# A minibinder against a nitrogenase molybdenum-iron protein subunit

The target is a Streptosporangium protein annotated as a nitrogenase molybdenum-iron protein alpha/beta subunit, or possibly one domain of it.

Target sequence: MTDIADEIADWLYPTIEREMNGAQVLAKDGDLLRNLGEKTLGPGGGERFIDHISGSSQVKLNIIQRYLATRETVVAFRERIASGEPLSTEDTLAFTRATIRDETLSEVLSYLAAGYYLRPGFREEWRPTPP

The site is mostly helical, with a hydrophobic center and charged side chains around its rim. The binder has 94 residues.

Starting binder sequence: MNYEEIKKEHEKLLERGNPTPEEVMKLFNARLIEVVDYMVSPDSDPDEVFSQIDESLQVVADLAKVATDEKAEDLLAAYKHIFESIKEIAKAAN

The two are predicted to dock like this:
Amino acid sequence: MTDIADEIADWLYPTIEREMNGAQVLAKDGDLLRNLGEKTLGPGGGERFIDHISGSSQVKLNIIQRYLATRETVVAFRERIASGEPLSTEDTLAFTRATIRDETLSEVLSYLAAGYYLRPGFREEWRPTPP
Amino acid sequence: MNYEEIKKEHEKLLERGNPTPEEVMKLFNARLIEVVDYMVSPDSDPDEVFSQIDESLQVVADLAKVATDEKAEDLLAAYKHIFESIKEIAKAAN
Repeated sequence: MTDIADEIADWLYPTIEREMNGAQVLAKDGDLLRNLGEKTLGPGGGERFIDHISGSSQVKLNIIQRYLATRETVVAFRERIASGEPLSTEDTLAFTRATIRDETLSEVLSYLAAGYYLRPGFREEWRPTPP
Repeated sequence: MNYEEIKKEHEKLLERGNPTPEEVMKLFNARLIEVVDYMVSPDSDPDEVFSQIDESLQVVADLAKVATDEKAEDLLAAYKHIFESIKEIAKAAN
């Protein structure tokens, strides 16, 4: 049984990386992005616009990386429990916090994925459940 | 490229499929320049600005469905991101 958040992470991370790769090509090709930034944001807007494009994509990648690290932690605790290992009080608290973070980040991934609904491979079941 | 040349190029690429990275850049650089130049003009109509951005996003989506070259796909993703960023700037200004 495949977890929806894992499906999203597997699809979305390379989708955003490809977005960033294309943006890097454009940032190096002449002055187009700089000129657009100056026209829309005023003096100094060229570098601000370029920084915004790359920074917004990197923030999304960082969120996905945090989810993946959290999921890895949760899986590791589940494996220890399944093997019969008793958890200390400290480990039990850490497992609880990781589980809550995992649930929260899974929901965040659904919201991030919804913004990419036009990209090939997006699945409608990934859309977040209304609050 | 002027508006009529942009439209012909879009239709040609969509019918043929598999646009090259160079064809993607030529088309969308022209579209970006035209949209932004209109957007910053003194008498621009905000509804027309949003319409041009949304049309450009639809052209990106249409070509993404027929693109197979990895560099072209990456560029299409970048142009989508850029048009979306311009849309947010337009929203903040209006």

The binder's helix 2 lies along target L26, D29, L32, L36, K39 and T40. Its helix 4 runs from target R18 and E19, across G22 and A23, to F49 and I53, while helix 3 touches a target loop at L118.

All structures and binding changes described here are computed, not measured. Each variant is compared with the baseline, the best design up to that point, and edits always refer to the binder.

## The loop and the F49 patch

The first variant is A64R+A77L. Binder A64, on helix 3, has no consistent partner, while A77, on helix 4, rests against target E19 and R119. The pair is predicted to be strongly deleterious, and no reliable bound arrangement emerges. Leucine may be too large for the space at 77, or arginine may clash with the nearby target loop, but the effects cannot be separated.

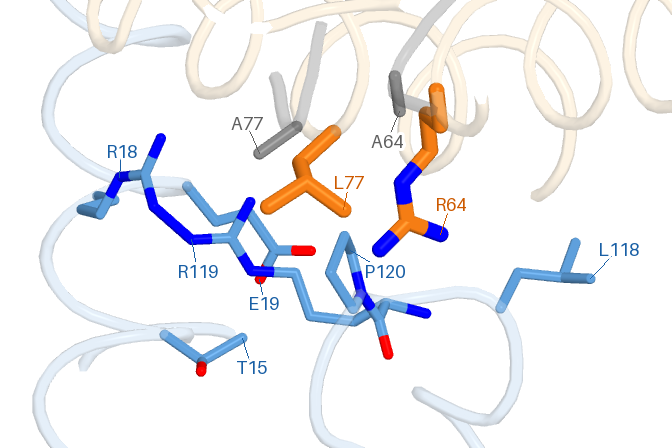
A77L and A64R near target E19, L118, R119 and P120, with old side chains in gray, new ones in orange and target residues in blue. The close-ups each come from a single predicted structure, whose polar contacts are dashed; the text counts only contacts that most of the models share.

S85T alters a helix 4 serine that lies against target F49. This edit is predicted to improve binding and enters the baseline. Threonine keeps the F49 contact and also reaches target I53, so its extra methyl group probably fills space over the hydrophobic patch.

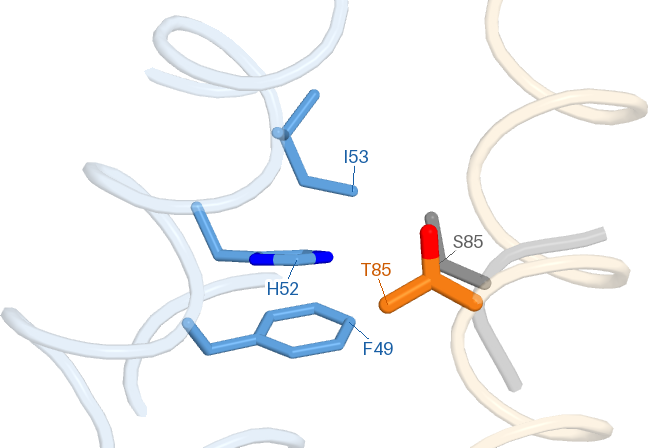
S85T beside target F49, H52 and I53.

## From L26 to K39

M25Q replaces a helix 2 methionine that touches target L26 and D29. The change is predicted to be neutral, and methionine stays. Glutamine still meets L26 and forms a hydrogen bond to D29, while binder H81 gains one to target S57. The new polar pairing may roughly repay the cost of removing water from an amide.

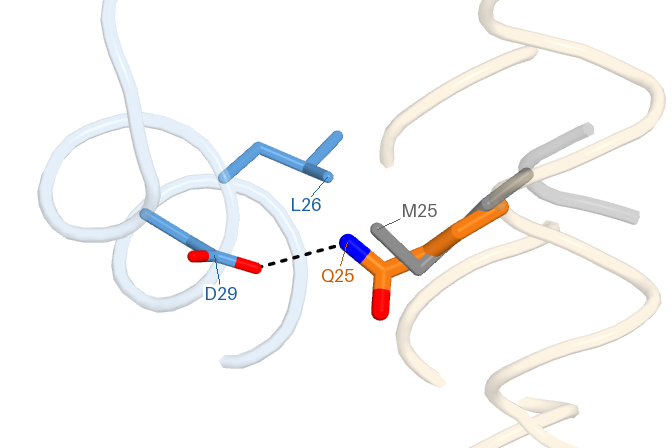
M25Q with target L26 and D29.

Y79F removes the hydroxyl from a helix 4 tyrosine that leans on target L26. The modelled interaction gets much weaker. Phenylalanine still touches L26, and the only loss is a distant one, between binder I89 and target T40. The hydroxyl appears to matter, but the contacts do not explain why.

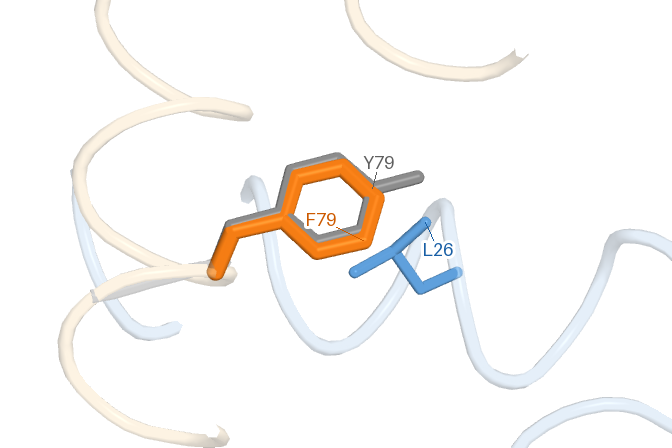
Y79F next to target L26.

I33F+D37Q changes helix 2, where I33 sits against target L32 and D37 forms a salt bridge with target K39. Together the edits are predicted to impair binding severely. Phenylalanine reaches both L32 and L36 of the target, but glutamine only grazes K39. Loss of the charge pair is a plausible cause, although the bulky ring could also fit poorly.

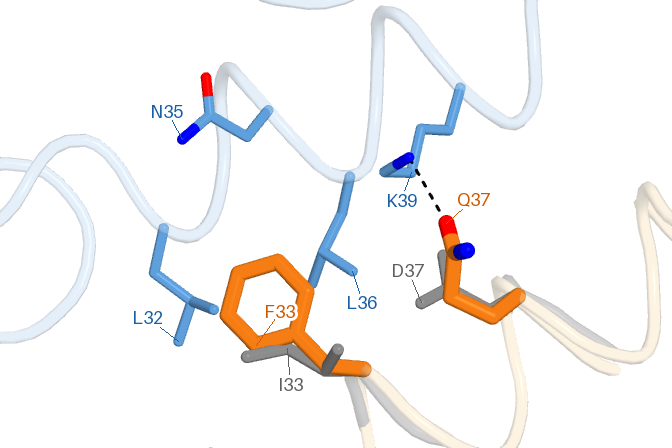
I33F and D37Q along target L32, N35, L36 and K39.

M25N puts a short amide in place of the methionine that meets target L26 and D29. It is predicted to weaken binding. Asparagine hardly reaches L26 and makes no bond to D29. Binder L75 also loses target V25, although binder H81 gains its bond to target S57. Since glutamine is tolerated here, the likely problem is length more than polarity.

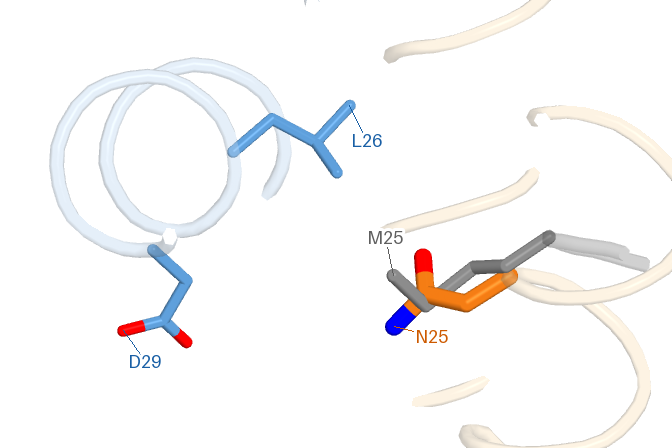
M25N with target L26 and D29.

## The R18 to L26 stretch

In A61L+L75N, the original helix 3 alanine touches target L118, and the helix 4 leucine covers target V25 and L26. The variant is predicted to be highly deleterious. Binder L61 keeps the L118 contact, but N75 has no lasting partner. Binder M25, I82 and I89 also lose packing, despite new hydrogen bonds elsewhere. Replacing leucine with a polar group over a nonpolar surface is the likelier cause, though neither edit is tested alone.

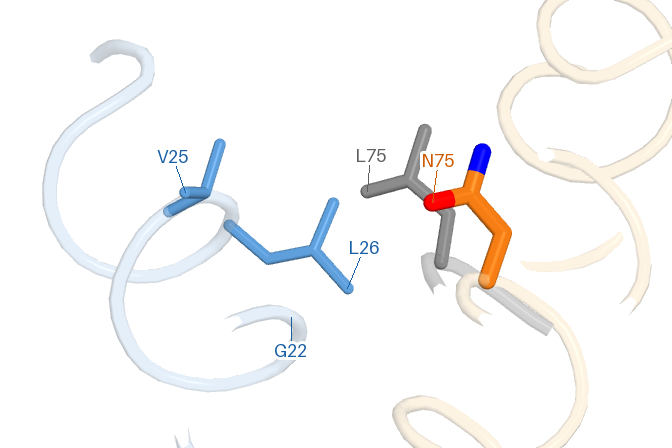
L75N opposite target G22, V25 and L26.

D74Y exchanges a helix 4 aspartate that lies against target R18 and pairs with its charge. A large drop in binding strength is predicted. Tyrosine touches target R18 and N21 but cannot form the salt bridge. Binder A77 and K80 pick up contacts, while binder E84 comes close to the like-charged target E19. The ring may shift helix 4 unfavorably as well as removing a charge.

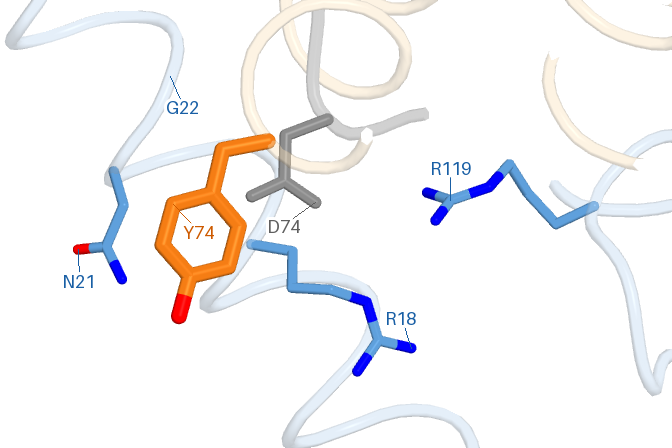
D74Y among target R18, N21, G22 and R119.

## The rim at K39

D37Y places an aromatic ring where the binder's aspartate pairs with target K39. This edit is predicted to weaken binding greatly. The binder can no longer be placed with confidence, so there are no new contacts to interpret. Lost charge and added bulk may both contribute.

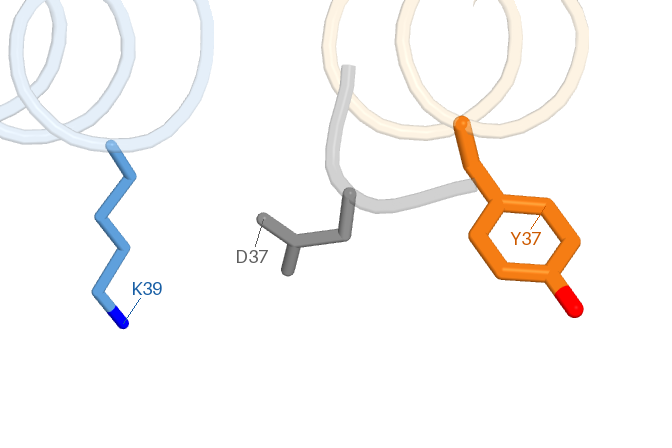
D37Y near target K39.

D37Q, now on its own, swaps the same partner of target K39 for an uncharged amide. The modelled interaction gets weaker. Glutamine makes only glancing contact with the lysine, which supports a role for the salt bridge. The penalty is milder than that of I33F+D37Q, suggesting that I33F adds harm in that pair.

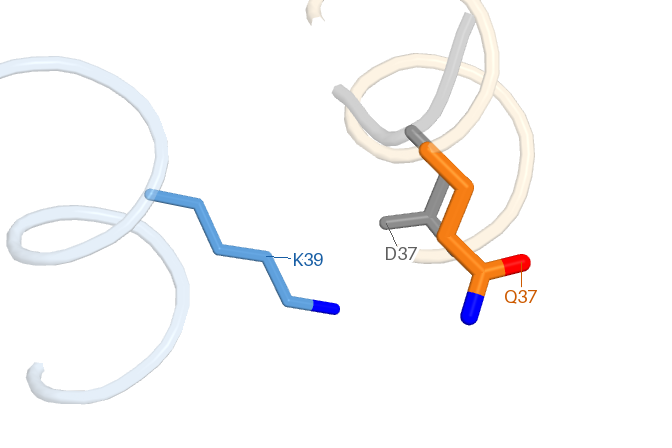
D37Q near target K39.

## The central face, from G22 to I53

M25Q+T85I edits the methionine beside target L26 and D29 together with the threonine on target F49 and I53. The combination is predicted to strengthen binding, and both edits are carried forward. Binder Q25 again touches L26 and bonds to D29, while I85 spans target F49, H52 and I53. Binder I82 now reaches I53 too, and H81 bonds to target S57. Because M25Q alone is predicted to be neutral on the same baseline, the gain probably comes from isoleucine covering the patch more fully.

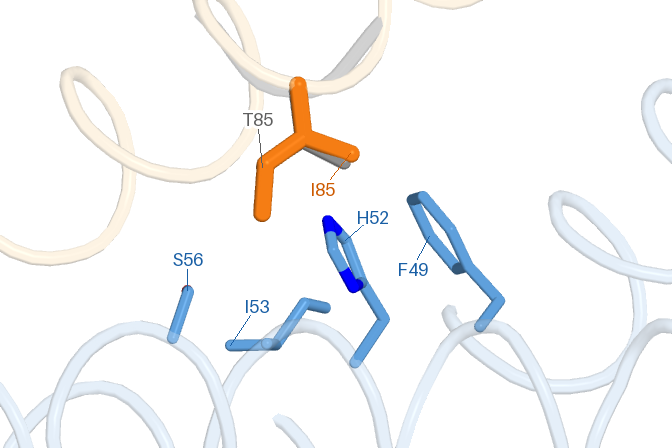
T85I against target F49, H52, I53 and S56.

A78K introduces lysine where a helix 4 alanine sits on target G22 and A23. It is predicted to be strongly deleterious, and it yields no trustworthy complex. Glycine and alanine let helices approach closely, which likely leaves no room for a long, charged side chain.

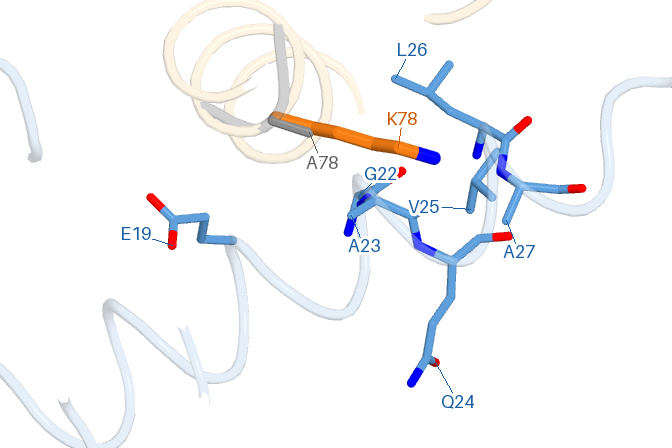
A78K laid onto the earlier design's pose, with target E19, G22, A23 and L26.

A61S+I82L changes the helix 3 alanine on target L118 and a helix 4 isoleucine that contacts target L33, F49 and I53. The modelled interaction becomes far weaker. Serine only brushes L118. Leucine keeps the isoleucine's partners and adds target L26, but binder Q25 loses both L26 and D29, and binder V40 leaves target T40. Leucine's different branching may displace helix 2, though the serine could share responsibility.

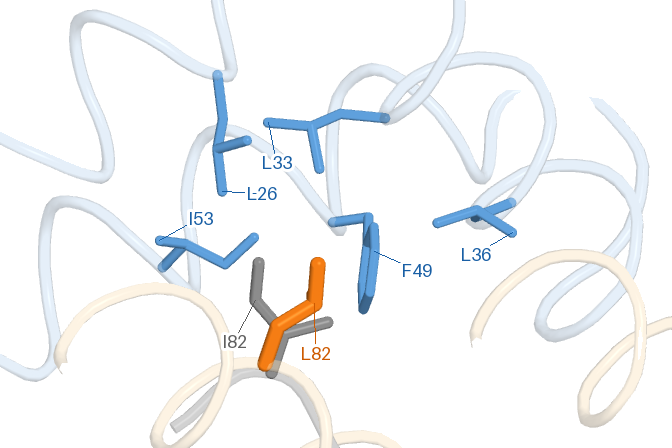
I82L among target L26, L33, L36, F49 and I53.

## The loop edge and T40

K80L replaces a helix 4 lysine that touches target L118 and donates a hydrogen bond to the backbone of target G115. The edit is predicted to be beneficial and joins the baseline. Leucine lies against target L118 and R119, and on helix 3, binder L57 and A64 now meet target L118 and P120, respectively. Binder D74 also gains target N21. Closer nonpolar packing around the loop seems to outweigh the polar losses, which include the G115 bond and, at target R18, a backbone hydrogen bond from binder E70 and salt bridges from E73 and D74. The D74 salt bridge therefore looks dispensable here, so its loss may not fully explain the D74Y result.

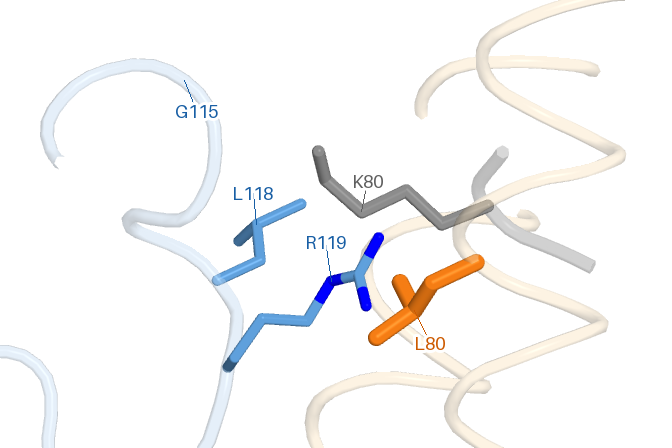
K80L beside target G115, L118 and R119.

M39E+E84L alters a helix 2 methionine resting on target T40 and a helix 4 glutamate that forms a salt bridge with target R119. Predicted binding is essentially unchanged, and neither edit is kept. Binder E39 scarcely touches T40, and L84 just skims target G115. Binder V40, L57 and I89 lose some packing, while A77 gains a backbone hydrogen bond to R119. The contacts do not show why these losses cost so little.

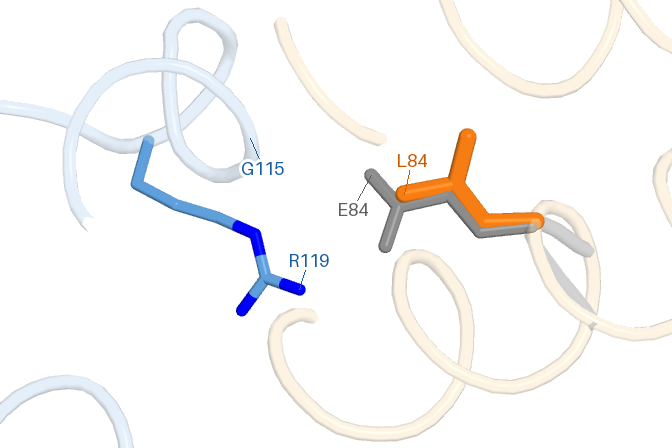
E84L with target G115 and R119.

## The surface around F49 and I53

I82V+I85W shrinks one helix 4 isoleucine, which in this baseline touches target I53, and enlarges another, which covers target F49, H52 and I53. The pair is predicted to be neutral, so the baseline stands. Valine meets target L33 and F49, and tryptophan keeps the partners of I85. Target L26 gains contact with binder A78 and loses it with Q25. The larger ring may add nothing useful, or the edits may offset each other.

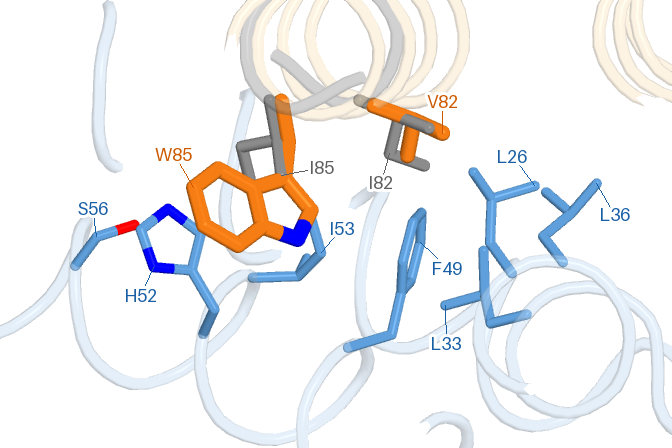
I85W and I82V with target L33, F49, H52 and I53.

## The whole interface

The best design of the series carries M25Q+K80L+S85I relative to the start, and its modelled interaction is far stronger, with a confidently predicted interface.

Final binder sequence: MNYEEIKKEHEKLLERGNPTPEEVQKLFNARLIEVVDYMVSPDSDPDEVFSQIDESLQVVADLAKVATDEKAEDLLAAYLHIFEIIKEIAKAAN

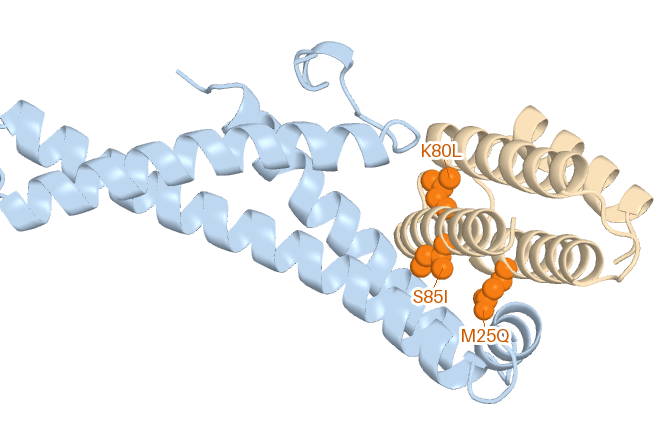
The final complex, with the target in pale blue, the binder in pale orange and the side chains that differ from the start as orange spheres.

The predictions favor a binder whose helix 4 presents a closely fitted, largely nonpolar face. Position 85 does well with isoleucine over target F49, H52 and I53, and position 80 with leucine against the target loop at L118 and R119. Position 78 appears to need a small side chain opposite target G22 and A23, and tyrosine is preferred to phenylalanine at 79. Binder L75, A77 and I82 are sensible to keep, although the evidence comes only from paired edits. Binder H81, which bonds to target I53, S56 and S57, is well connected but untested, as are the nonpolar contacts of binder V36 and I89.

At the rim, the predictions favor aspartate at binder position 37, facing target K39, and aspartate over tyrosine at 74. Position 25 suits methionine or glutamine, either of which is long enough to reach target L26 and D29. The changes to avoid are added bulk where the helices meet closely, short polar side chains over target V25 and L26, and removal of the negative charge opposite target K39.